# Minibinder variants against a Terrabacteria luciferase domain-containing protein

A phenylalanine on a loop, next to an arginine, was the landmark of this site on the luciferase domain-containing protein from the Terrabacteria group. The site also took in strands bearing histidines, acidic residues and a tryptophan, and a second loop carrying an isoleucine and a tyrosine. The binder was a helical miniprotein of 87 residues.

Target sequence: MDSNGTLADVLLAWEGVTSRPHRFGGIEFRVAGKEIGHLHGDRLFDAPLPRAERDAWIAAGKAEPHHIYPDSGWVSVYLRTKEDEAHAAEIARANYERLRARGMEA

Starting binder sequence: MPYSKEEQNAILRAVLRAAVKAMRARGISPREAFADVDPEKASEADWEDIGEEFVFLAGLKEYAKAFHEIEKSPENRRKMLEYLRSQ

Nothing was tested at the bench; all structures and effects on binding were a model's predictions. Each candidate was made from the incumbent, the best design up to that point, and compared with it.

In the starting model, binder Met23, Ile28, Phe34, Glu53 and Leu57 gathered around target Phe24. Binder helix 3 ran across the site from target Trp74 to Ile68, and helix 4 met target Tyr69 and Ser72.

## Helices 3 and 4 at the target's Ile68 and Tyr69

The paired mutations A64Y and H68M, both in helix 4, were predicted to be severely damaging. Binder Ala64 had only grazed target Ile68 and Tyr69, while binder His68 had rested against target Tyr69 and Ser72. The candidate could not be placed reliably on the target. A tyrosine may have been too large for the alanine's space, or methionine a poor substitute for a flat ring, but the effects could not be separated.

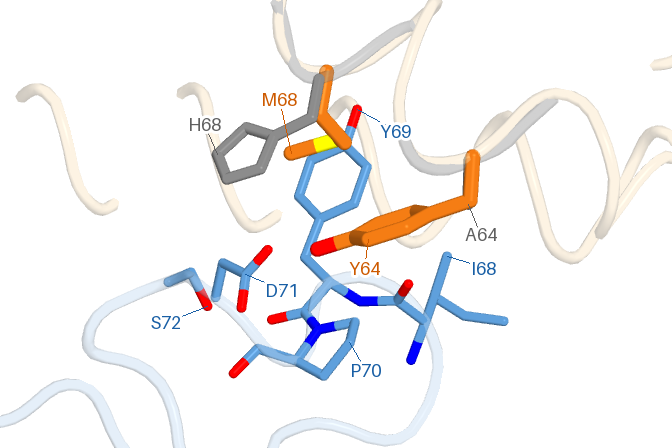
A64Y and H68M laid onto the earlier design's pose, with old side chains in gray, new ones in orange, and target Ile68 through Ser72 in blue. Dashes in these pictures mark polar contacts in a single prediction; some don't hold up in repeat predictions, and the text doesn't count them.

With E52A in helix 3, computed binding went up sharply. Binder Glu52 had lain against target His66, Ile68 and Tyr69, with its negative charge close to that of target Asp46. Alanine kept the contacts with Ile68 and Tyr69 and carried no charge. Relief of repulsion in a confined spot was the likely reason for the gain, and this candidate became the incumbent.

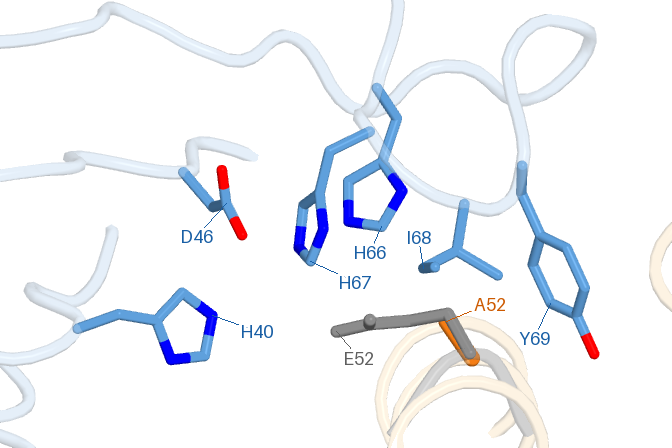
E52A among target His40, Asp46, His66, His67, Ile68 and Tyr69.

Combining F56E in helix 3 with E71M in helix 4 was computed to be highly unfavorable. Binder Phe56 had covered target Ile68, and binder Glu71 had both touched and hydrogen-bonded to target Tyr69. No dependable binding arrangement emerged for the candidate. One mutation put a charge where a hydrophobic contact had been and the other removed a good hydrogen-bond acceptor, so either or both could have been responsible.

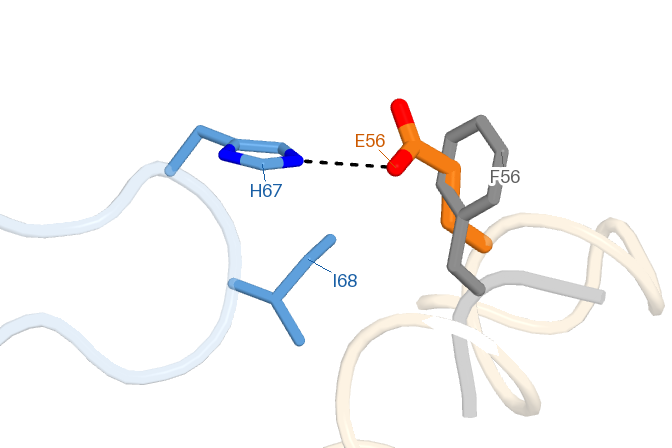
F56E beside target His67 and Ile68.

## Around the target's Trp74 and Phe24

Computed binding went down steeply with E48N in helix 3. Binder Glu48 had stretched along target Tyr69 and Trp74. The shorter, neutral asparagine met Tyr69 and Ser72 but no longer reached the tryptophan. A new contact between binder His68 and target Asp71 evidently did not make up for the loss of reach, charge or both.

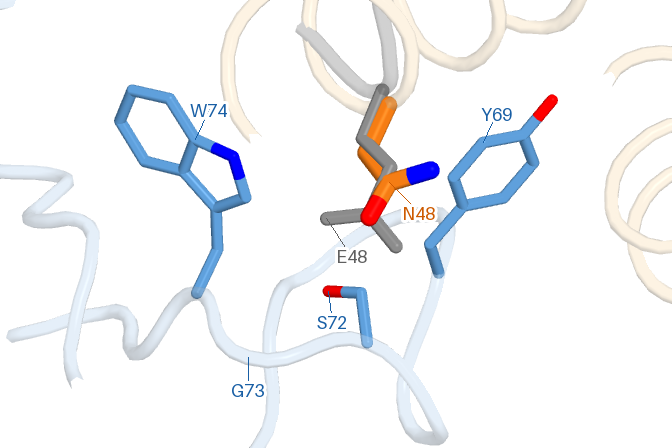
E48N with target Tyr69, Ser72, Gly73 and Trp74.

F34V in helix 2 together with E48D was predicted to be tolerated, leaving the incumbent in place. Binder Asp48 traded target Trp74 for Ser72, as the asparagine had. Binder Phe34 had leaned on target Arg23 and Phe24, whereas valine only brushed Phe24. Its neighbor Ala33 now touched Phe24 and made a backbone hydrogen bond to Arg23.

Elsewhere, binder Ala45 stopped packing against target Trp74, and binder Glu53 lost a salt bridge to target Arg23. Binder Asp49 replaced binder Asp46 as the acid close to target Glu35. The gains and losses appeared to cancel.

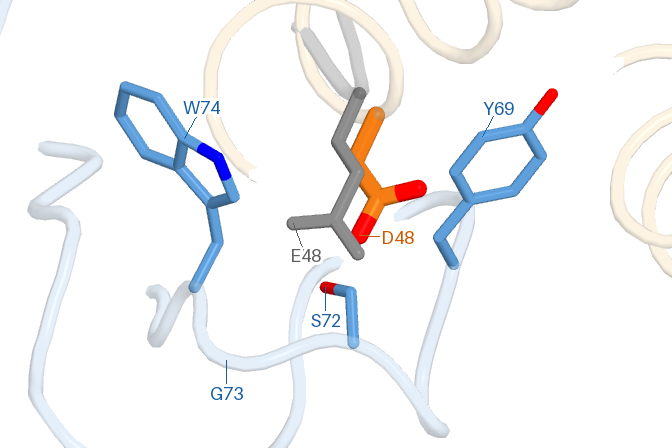
E48D, from the pair with F34V, near target Tyr69, Ser72 and Trp74.

The helix 1 mutation M23R was predicted to be very damaging. Binder Met23 had been part of the largely hydrophobic cluster around target Phe24, and with arginine there the model found no convincing complex. A charged group was probably hard to accommodate in that cluster.

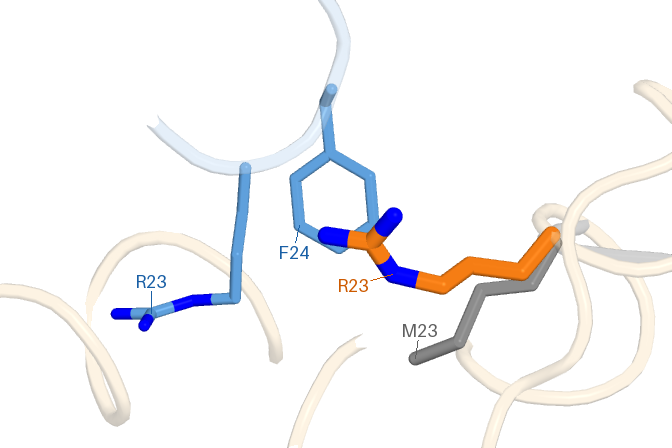
M23R superposed on the earlier design's pose, with target Arg23 and Phe24.

E48D alone was computed to be unfavorable. The aspartate again touched target Tyr69 and Ser72 and fell short of Trp74. The penalty was smaller than for the similarly sized asparagine, which suggested that negative charge had some value here. The contacts did not reveal why the same mutation had been tolerated alongside F34V.

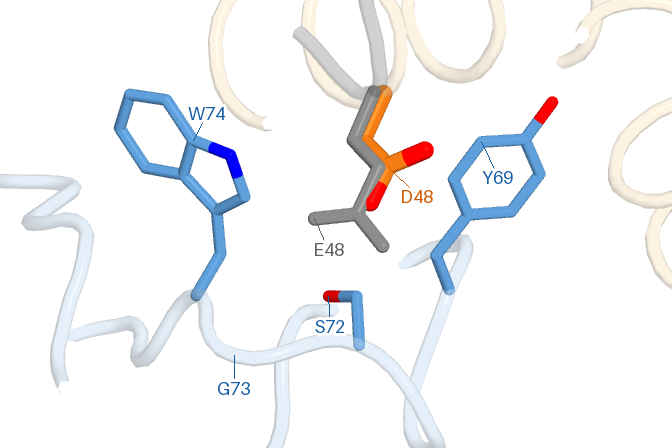
E48D with target Tyr69, Ser72, Gly73 and Trp74.

E48V sent computed binding down by a wide margin. Valine touched target Tyr69 and Trp74, as glutamate had, so the contacts did not explain the drop. Its lack of charge may have mattered, as may the poor fit of a beta-branched residue in a helix. Taken together, the variants at binder position 48 pointed to a preference for both the length and the charge of glutamate.

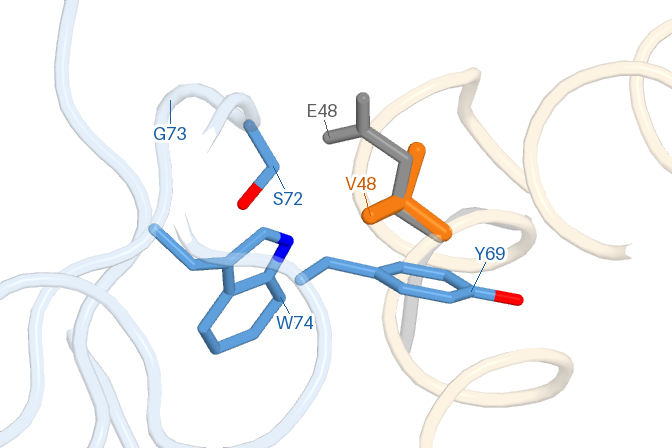
E48V beside target Tyr69, Ser72, Gly73 and Trp74.

On its own, F34V left computed binding about level and was not kept. Valine made no lasting contact where the phenylalanine had met target Arg23 and Phe24. Binder Glu53 lost its salt bridge to Arg23, and binder Asp49 came near the like charge of target Glu35. Binder Ala33 seemed to compensate, again gaining a backbone hydrogen bond to Arg23 and a contact with Phe24.

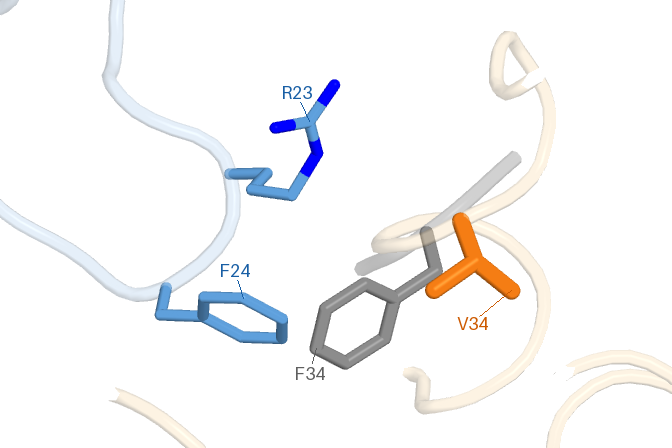
F34V next to target Arg23 and Phe24.

## Polar side chains facing the two target loops

H68I in helix 4 was computed to be strongly unfavorable. Binder His68 had sat against target Tyr69 and Ser72, and with isoleucine the binder's placement became uncertain. A flat, polar imidazole plausibly suited these partners better than an aliphatic chain. That reading also fitted the earlier candidate containing H68M, although A64Y had confounded that comparison.

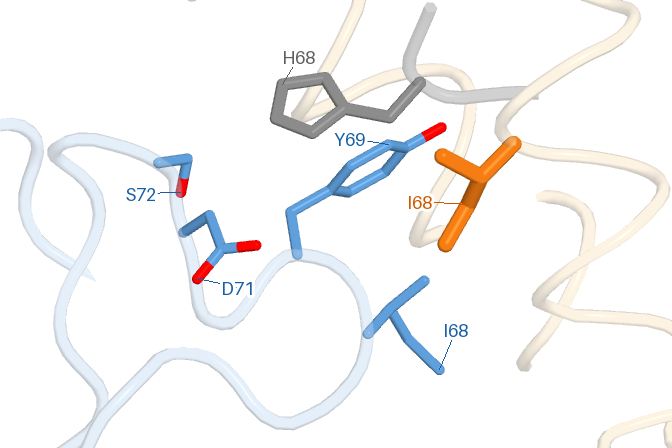
Binder mutation H68I with target Ile68, Tyr69, Asp71 and Ser72.

When R26V in helix 1 was paired with I50Q in helix 3, computed binding went far down. Binder Arg26 had made no consistent contact with the target, and binder Ile50 had only skimmed target Arg23, yet the candidate had no trustworthy bound pose. Such sparse contacts could not account for the loss. A disturbance of the binder's own fold was possible, but neither mutation could be singled out.

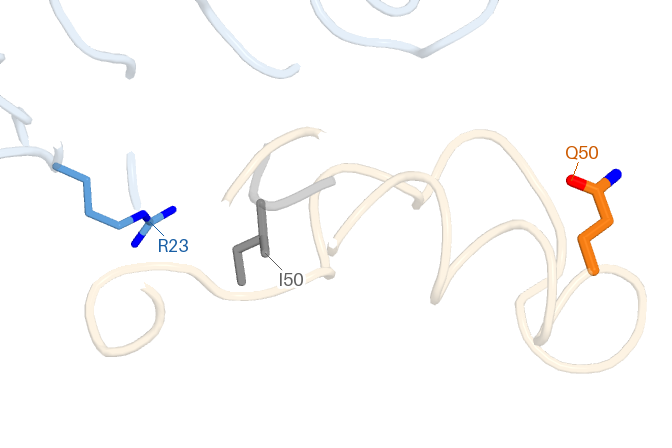
I50Q laid onto the earlier design's pose, near target Arg23.

The loop mutation D36N was predicted to be damaging. Binder Asp36 had formed a salt bridge with target Arg20, whereas asparagine held no stable contact. Because the two side chains are nearly the same shape, the lost charge was the most likely cause.

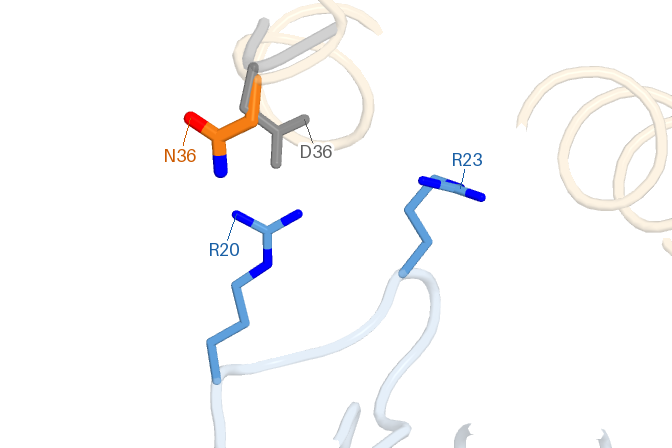
D36N with target Arg20 and Arg23.

E53I in helix 3 was predicted to be severely damaging. Binder Glu53 had hydrogen-bonded to target His22, paired with the charge of target Arg23 and lain against target Phe24. The model could not settle on a pose for the candidate. Isoleucine offered a nonpolar surface for the phenylalanine but could replace neither polar interaction, which probably explained the result.

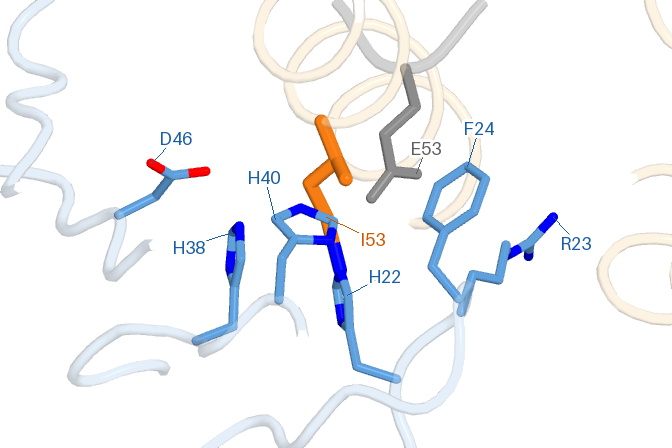
E53I among target His22, Arg23, Phe24, His38, His40 and Asp46.

## Behind the binder's contact face

F54L in helix 3 was predicted to be advantageous. Neither the phenylalanine nor the leucine touched the target consistently in this comparison, so direct contacts gave no explanation. The smaller hydrophobic side chain may have let the binder's helices settle differently. The new incumbent carried E52A and F54L.

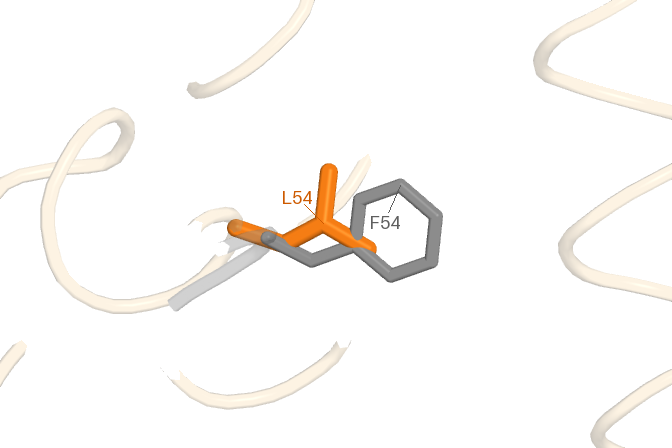
F54L, with no target residue close enough to be drawn.

Computed binding hardly moved with E62H in helix 4. Neither side chain engaged the target, consistent with a position that had little bearing on the interface. The mutation was not carried forward.

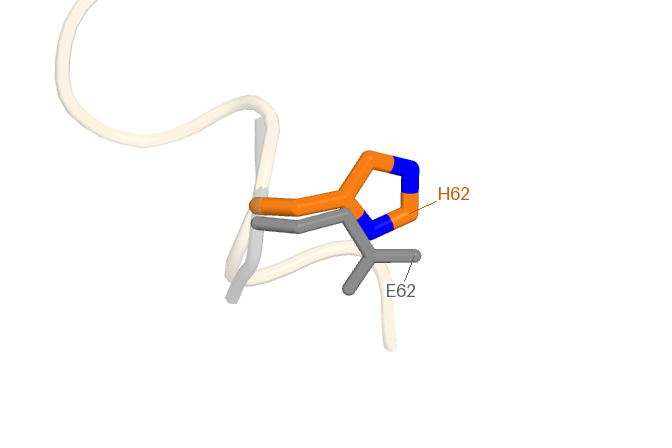
E62H, with no target residue near enough to appear.

## The target's histidines and Arg23

A52W was computed to be highly unfavorable. Binder Ala52 had touched only target Ile68 and Tyr69, while tryptophan also reached target His38, His40, His66 and His67. At the same time, binder Asp49 lost its hydrogen bond to His38 and came close to target Glu35. The bulky ring probably disturbed the seating of helix 3, so broader contact did not mean a better fit. Of the residues tried here, the small, neutral one fared best.

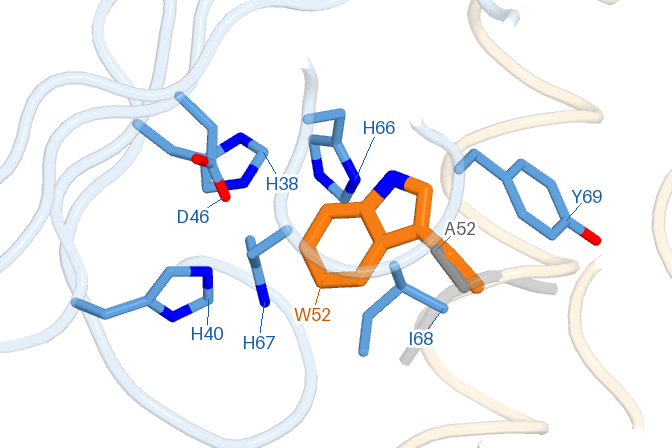
A52W among target His38, His40, Asp46 and His66 through Tyr69.

F34V, now made on the incumbent containing F54L, was predicted to be tolerated but brought no gain and was not kept. Valine made only glancing contact with target Arg23 and Phe24, where phenylalanine had packed. Binder Ala33 gained packing and a backbone hydrogen bond with Arg23, and binder Glu48 reached target Ser72. These gains apparently offset the loss of binder Ile28's contact with Phe24 and of the hydrogen bonds from binder Asp49 to target His38 and from binder Glu53 to target His22.

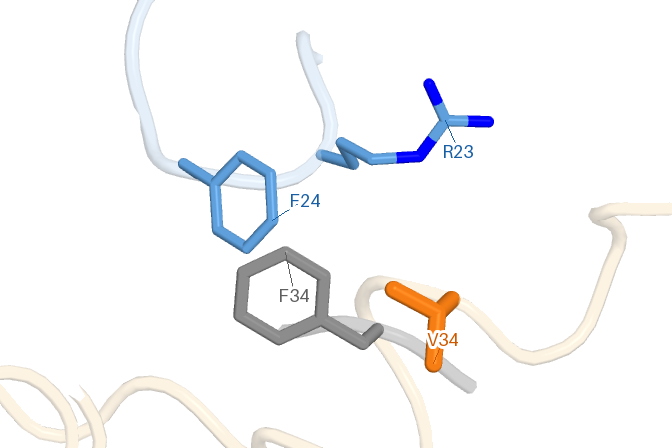
F34V beside target Arg23 and Phe24.

With F34V and the helix 3 mutation D46E together, computed binding went up. Binder Asp46 had sat near the like charge of target Glu35, whereas the longer glutamate formed a salt bridge with target Arg23. Binder Val34 rested on target Phe24, binder Ala33 gained its backbone hydrogen bond to Arg23, and binder Glu48 touched target Ser72. In exchange, binder Glu53 gave up its bonds to target His22 and Arg23, and binder Asp49 lost its hydrogen bond to target His38 and approached Glu35.

Since F34V alone had been neutral on the same incumbent, the gain pointed to D46E, plausibly through its new charge pairing. D46E was never tried without Val34, however, and might have depended on it. Both mutations passed into the incumbent.

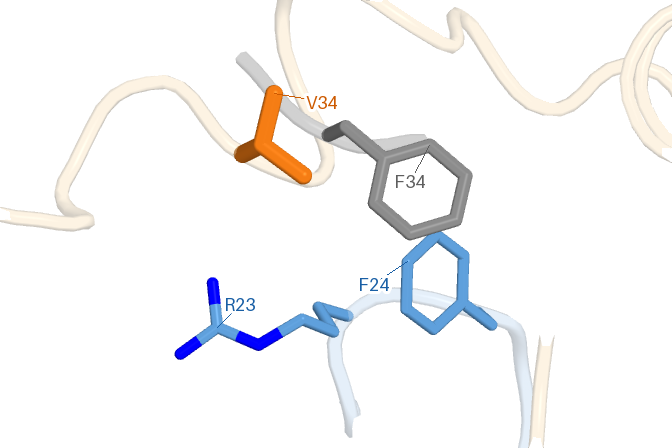
F34V, from the pair with D46E, with target Arg23 and Phe24.

F56L in helix 3 was computed to be roughly neutral, and the incumbent stayed. Binder Phe56 had contacted target His40, His67 and Ile68, and leucine kept His67 and Ile68. Binder Asp49 regained its hydrogen bond to target His38, while binder Val34 no longer packed against target Phe24. A sizeable hydrophobic side chain seemed sufficient here, aromatic or not.

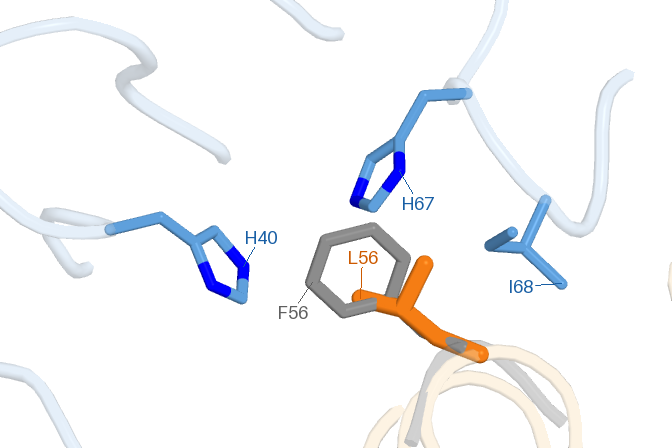
F56L with target His40, His67 and Ile68.

## The whole interface

The best design overall carried F34V, D46E, E52A and F54L. Its predicted binding was far better than that of the starting design, and its interface was modelled with confidence.

Final binder sequence: MPYSKEEQNAILRAVLRAAVKAMRARGISPREAVADVDPEKASEAEWEDIGAELVFLAGLKEYAKAFHEIEKSPENRRKMLEYLRSQ

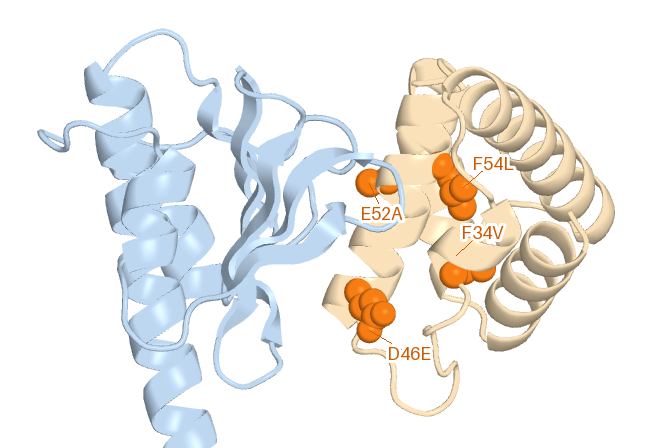
The whole final complex, with the target in pale blue, the binder in pale orange, and side chains that differ from the start as orange spheres.

The predictions favored a hydrophobic surround for target Phe24, supplied in the final model by binder Met23, Ala33, Val34, Ile50, Leu54 and Leu57. Position 34 accepted phenylalanine or valine, and position 54 did better with leucine than with phenylalanine. Beside this cluster, acids suited the target's arginines: binder Asp36 paired with Arg20 and Arg23, and binder Glu46 with Arg23. Binder Asp49 hydrogen-bonded to target His22, and binder Glu53 to target His38 and His40, although they remained near the like charges of target Glu35 and Asp46, respectively.

At target Ile68 and Tyr69, the predictions favored a small, uncharged residue at binder position 52 and phenylalanine or leucine at 56, with binder Val55, Lys61 and Ala64 completing the cover of Ile68. They also favored keeping binder His68 against Tyr69, where binder Glu71 supplied a hydrogen bond. Glutamate was the preferred residue at binder position 48, spanning target Tyr69, Ser72 and Trp74, while binder Ala45 held the tryptophan through packing and a backbone hydrogen bond.

On the binder, the predictions argued against an acid or a bulky ring at position 52, arginine at 23, isoleucine at 53 or 68, loss of the charge at 36, and a shorter or neutral side chain at 48.